The target is a bacterial DNA-binding protein.

Target sequence: MSIPESVFTRLSAELPPVVARAAVPRLLGGLISAGTLANEDSAGTGPAGRFYLGKKAAYEREALVAWLRDRLSASKKAKPGRREAA

Starting minibinder sequence: PDPFAGLSGSVSRLMRRVARRLYRRFSAVDGRLAALFVEFMRRHAPAFSAALDPDDERHNEGLVYLGFAITTLREFPEFAGPFRIVFEDMRRRS

Structure prediction before any mutation:
């Protein structure tokens, strides 16, 4: 069962255009932790186009939402690593 | 006058401070860009309010600056120069 597209439409409407990694847990109700994003970025499977403001990682909203769509559509929540095979 | 007095009540005091500081920077460079910034804040300030770090003002200014630049330069690429001038000024000042 896939997540309804309206969830991602609502995220796009409610997230700021640029989102600091540290703010993601608060903005997404704890669904994804900052540590998870850091691990995914280190593994090369995080949101595209990650950049830094000083020492702090940040993402464009659209890239973050696209990554969430891909991760959550493929996810049986216990298997984020399944997408890391390659 | 405060161009951000009419923002939603959900917009934090921290966000309003960041908005005023950036507004002054944009106003010093290009009045049309400053007007676009007011409209950008009307649209996005509530979302940014939840996303700012109260302990890192420079980070907050950078987030809002980049959000504004990314959204604006897509439609109005002629402002690339003014954005660069503001960015360099932000870099020089702490």

Every structure and outcome here is a computational prediction, and none has been confirmed by experiment.

## Round 1

What happens with Phe26→Leu in the binder's first helix and Pro46→Val in its second? The pair is favored by the calculation and becomes the working design. Neither position steadily touches the target before or after, and binder Ala47 loses its contact with target Leu15, so the contacts do not explain the gain. Removing a proline may steady the helix, but neither mutation is tested alone.

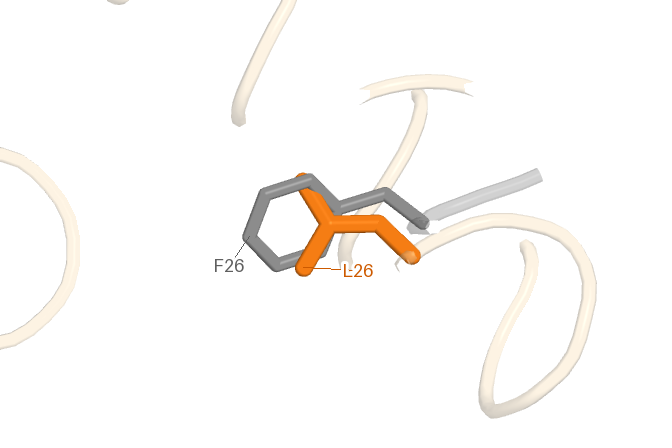
Phe26→Leu has no target residue near enough to draw; close-ups show old side chains in gray, new ones in orange and target residues in blue. Here and below, any dashes link polar atoms that lie close in one sampled model; a bond that most other predictions lack is treated as absent in the text.

## Round 2

How does Leu66→Val fare in the third helix? The calculation favors it, and it is carried forward. Leucine touches target Phe51 and Leu53, whereas valine keeps only Phe51. However, binder Phe48 and Leu63 both gain contact with target Val18. The shorter side chain may let its neighbors settle closer to this hydrophobic surface.

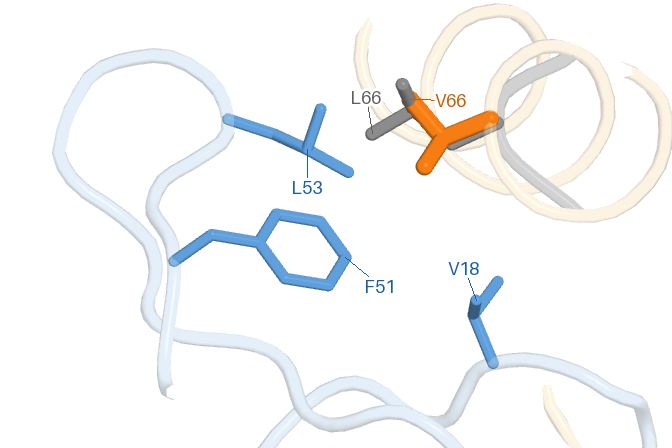
Leu66→Val with target Val18, Phe51 and Leu53.

## Round 3

What follows from Asp53→Tyr, in the loop after the second helix, and Gly67→Ile, in the third? They are strongly disfavored and are dropped. The binder adopts a different pose. Position 53 trades a salt bridge with target Lys56 for a hydrogen bond to the backbone of target Glu14. Gly67 only grazes target Pro17 and Val18, while isoleucine lies against target Leu28 and Leu31. The original pose may lack room for it, though either mutation could cause the shift.

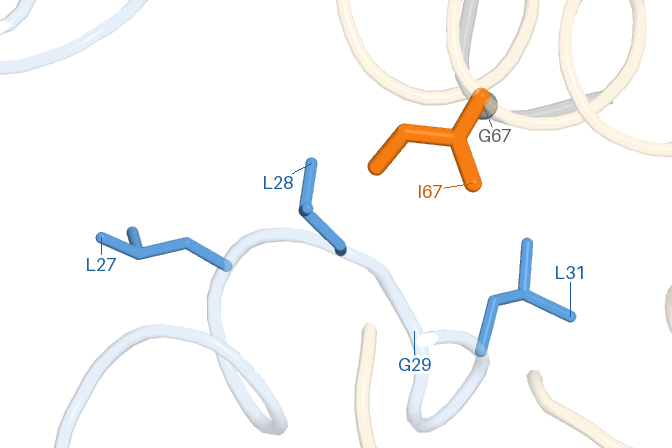
Gly67→Ile, with the old binder laid onto the new pose, beside target Leu27, Leu28, Gly29 and Leu31.

## Round 4

Suppose the second helix takes Phe48→Val and Ala50→Asp: what then? The calculation heavily disfavors the pair, so the working design stands. No reliable binding arrangement emerges. Phe48 normally covers target Pro16, Pro17 and Val18, a span valine probably cannot match. Ala50 hydrogen-bonds to target Arg26 through its backbone, which requires no acidic side chain. The two effects cannot be separated.

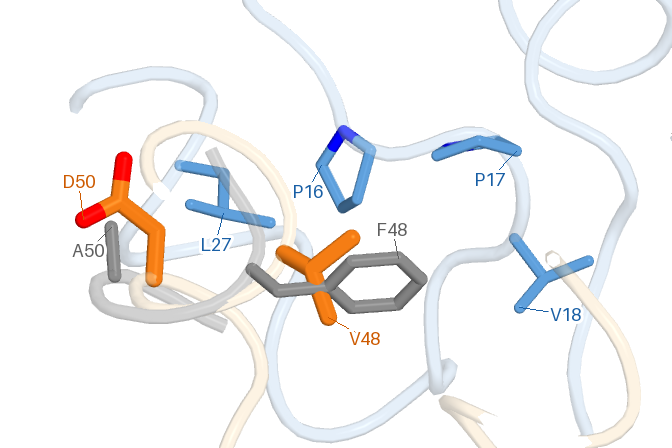
Phe48→Val and Ala50→Asp, overlaid on the earlier pose, with target Pro16, Pro17, Val18 and Leu27.

## Round 5

What do His59→Leu and Ile70→Phe do in the third helix? Together they are favored, and both join the working design. Leu59 keeps histidine's contact with target Lys56 and adds target Leu53. Phe70 keeps isoleucine's contact with target Glu60 and also reaches target Val18 and Phe51. Wider hydrophobic coverage, from one or both, plausibly outweighs two losses: binder Asp53's salt bridge to target Lys56 and binder Thr71's contact with target Pro17.

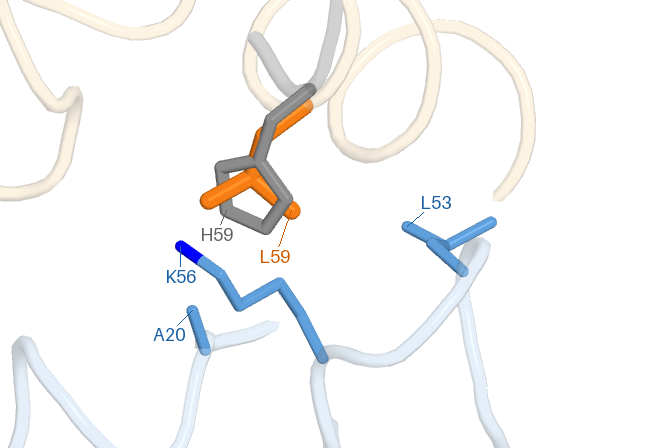
His59→Leu with target Ala20, Leu53 and Lys56.

## Round 6

How do Leu59→Gln and Leu63→Arg affect the same helix? This variant is strongly disfavored by the calculation and is discarded. The model cannot place it with confidence. In the working design, Leu59 rests on target Leu53 and Lys56, and Leu63 on target Val18, Ala20 and Leu53. Polar or charged groups would probably be costly to bury on this largely nonpolar patch.

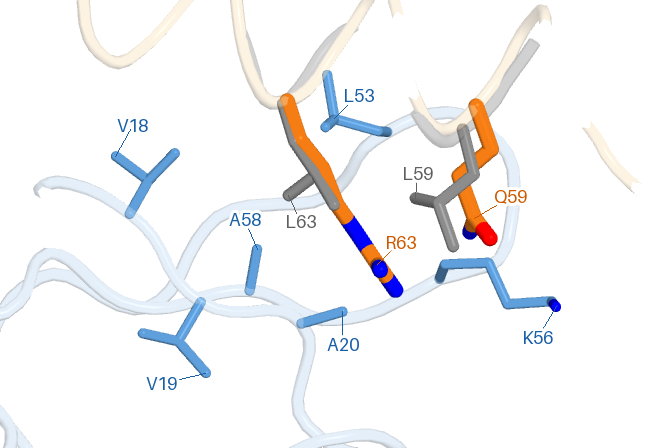
Leu59→Gln and Leu63→Arg, overlaid on the earlier pose, with target Val18, Val19, Ala20, Leu53, Lys56 and Ala58.

## Round 7

What is the effect of Phe48→Tyr in the second helix? It is neither favored nor disfavored, and phenylalanine stays. Tyrosine still lies against target Pro16 and Pro17, although the contact with target Val18 goes. Aromatic rings stack well on prolines, which may explain why either residue serves.

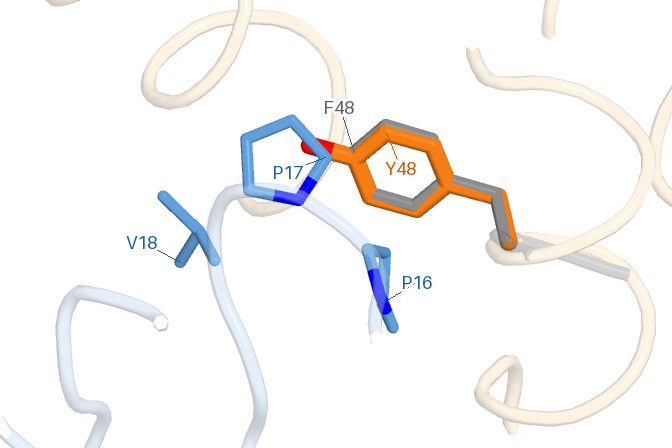
Phe48→Tyr with target Pro16, Pro17 and Val18.

## Round 8

And Ala51→Leu, at the end of that helix? The calculation disfavors it by a wide margin, so it is not kept. Alanine nestles against target Pro16 and Leu27, whereas the leucine variant has no dependable pose. Both side chains are nonpolar, so size is the likely problem.

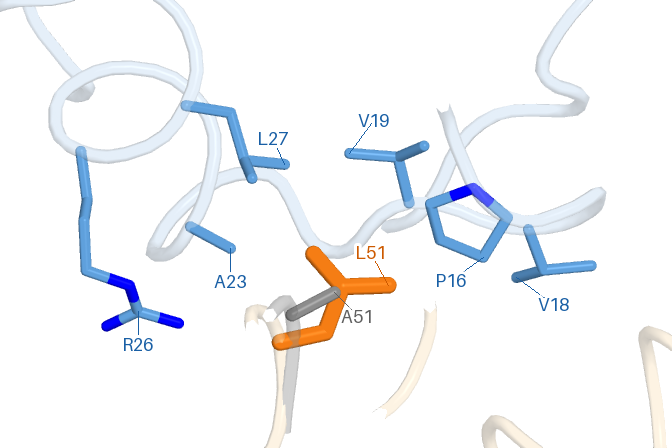
Ala51→Leu with target Pro16, Val18, Val19, Ala23, Arg26 and Leu27.

## Round 9

What comes of pairing Gly62→Asp with Leu63→Arg in the third helix? The combination is heavily disfavored and set aside. Its placement on the target is uncertain. Gly62 ordinarily just brushes target Leu53, while Leu63 contacts that residue along with target Val18 and Ala20, so two charges arrive at a hydrophobic surface. Arg63 is shared with round 6, which makes it a suspect without isolating it.

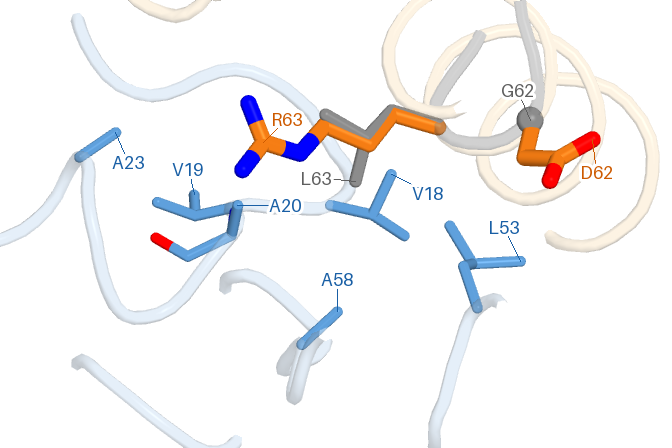
Gly62→Asp and Leu63→Arg, overlaid on the earlier pose, with target Val18, Val19, Ala20, Ala23, Leu53 and Ala58.

## Round 10

How does the binder respond to Phe40→Gln in the second helix and Asp56→Gly in the following loop? Both are dropped, because the calculation strongly disfavors the pair. No convincing complex is predicted. The mutations remove a ring that sits on target Pro17 and a carboxylate that forms a salt bridge with target Lys56. Glycine may also loosen the loop, and any of these changes could be responsible.

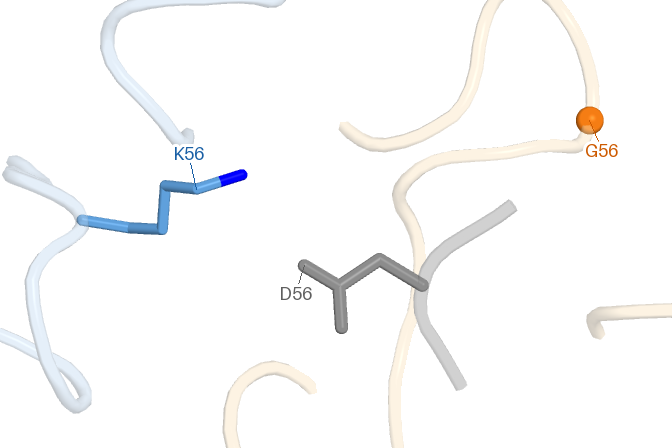
Asp56→Gly, overlaid on the earlier pose, with target Lys56.

## Round 11

What about Ala51→Gln in the second helix with Gly62→Phe in the third? They are sharply disfavored, leaving the working design unchanged. The variant finds no trustworthy pose. Ala51 fits against target Pro16 and Leu27, and Gly62 skims target Leu53. Both replacements add considerable bulk, so crowding at either site is plausible.

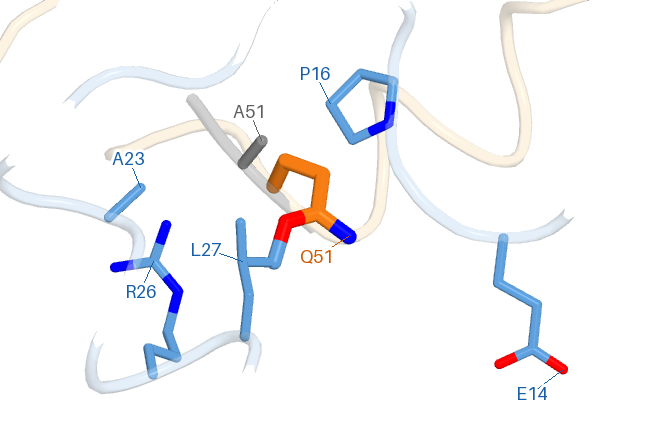
Ala51→Gln with target Glu14, Pro16, Ala23, Arg26 and Leu27.

## Round 12

Where do Leu63→Ile and Phe70→Tyr leave the third helix? The calculation strongly disfavors them, and neither is retained. Isoleucine keeps leucine's partners, target Val18, Ala20 and Leu53. Tyrosine keeps target Glu60 but loses phenylalanine's contacts with target Val18 and Phe51. Its hydroxyl may pull the ring off that nonpolar surface, although isoleucine's different branching could also matter.

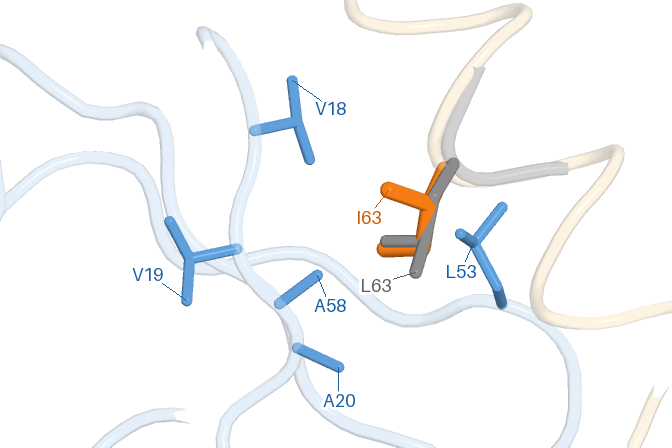
Leu63→Ile with target Val18, Val19, Ala20, Leu53 and Ala58.

## Round 13

What results from Gly62→Gln and Val66→Gly, one helical turn apart? This pair is heavily disfavored and goes no further. The model cannot confidently position the binder. Glycine removes the side chain touching target Phe51 and tends to weaken a helix, while glutamine adds polar bulk where Gly62 lightly meets target Leu53. If shortening position 66 helps by making room, as round 2 suggests, deleting its side chain may go too far.

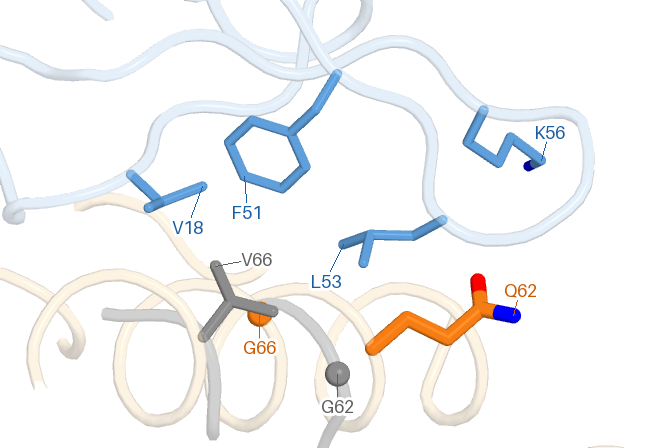
Gly62→Gln and Val66→Gly with target Val18, Phe51, Leu53 and Lys56.

## Round 14

How are Gly62→Asn and Arg74→Leu, both in the third helix, received? They are disfavored by a large margin, so the working design holds. Asparagine makes fuller contact with target Leu53 than glycine does, but sets a polar amide against a nonpolar side chain. Leu74 gives up arginine's salt bridge with target Glu60 and gains no steady contact. Either could contribute.

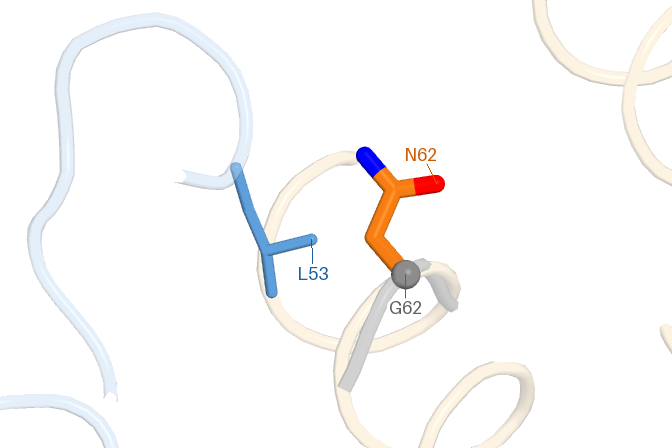
Gly62→Asn with target Leu53.

## Round 15

What does Phe40→Tyr do in the second helix? The calculation is essentially indifferent, and phenylalanine remains. Both rings rest on target Pro17, so the hydroxyl appears tolerable here. The salt bridge between binder Arg74 and target Glu60 disappears at no evident cost, suggesting that its loss alone may not explain round 14.

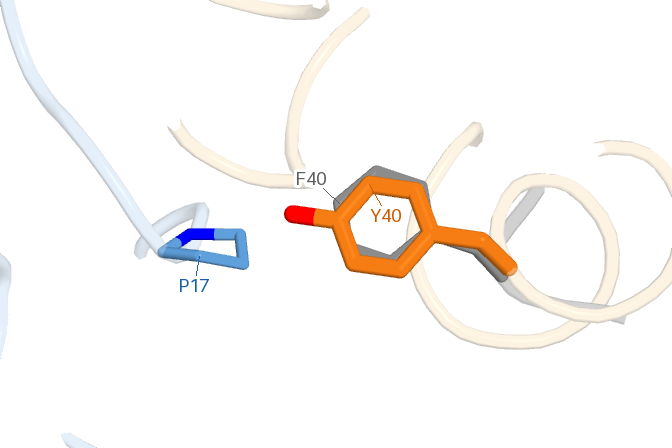
Phe40→Tyr with target Pro17.

## Round 16

How does Ala51→Gln fare alone? It is strongly disfavored by the calculation and is not adopted. Glutamine hydrogen-bonds to the backbone of target Val18 and Ala20, bonds through its own backbone to target Arg26, and keeps alanine's contact with target Leu27, but loses target Pro16. The new bonds apparently cannot make up for a poorer fit. As with leucine, size is the likely cause, and this mutation alone could account for round 11.

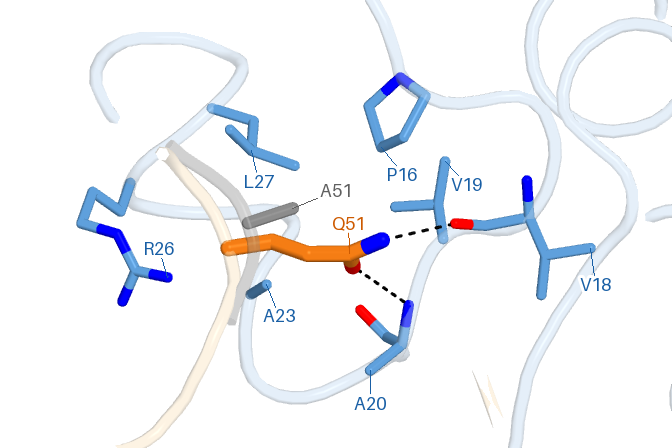
Ala51→Gln with target Pro16, Val18, Val19, Ala20, Ala23, Arg26 and Leu27.

## What the predictions favor

The best design comes from round 5 and carries Phe26→Leu, Pro46→Val, His59→Leu, Leu66→Val and Ile70→Phe. It is strongly favored over the starting binder, and its interface is predicted with confidence.

Final sequence: PDPFAGLSGSVSRLMRRVARRLYRRLSAVDGRLAALFVEFMRRHAVAFSAALDPDDERLNEGLVYVGFAFTTLREFPEFAGPFRIVFEDMRRRS

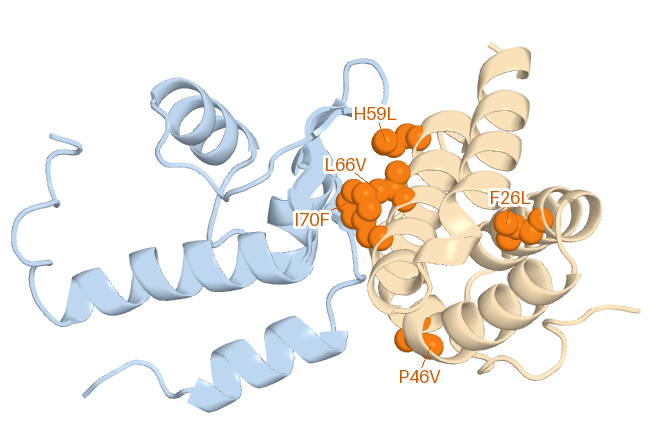
The final complex, with the target pale blue, the binder pale orange and side chains that differ from the start as orange spheres.

The predictions favor two binder helices with closely fitted, mostly hydrophobic faces. In the second helix, positions 40 and 48 accept phenylalanine or tyrosine against the target's Pro16–Pro17 loop, supported by binder His44 and Ala47. Position 51 is best kept as alanine against target Pro16 and Leu27.

In the third helix, the favored set is Leu59, Leu63, Val66 and Phe70, which covers target Val18, Ala20, Phe51 and Leu53. Position 66 has the clearest evidence, with valine preferred to leucine. Salt bridges from binder Asp56 to target Lys56 and from binder Arg74 to target Glu60 flank this patch, though the latter seems dispensable.

The clearest thing to avoid is a larger side chain at binder position 51. Paired mutations also caution against replacing Gly62 or Gly67, putting charge at 63, adding a hydroxyl at 70, or stripping away the hydrophobic side chains at 40, 48 and 66.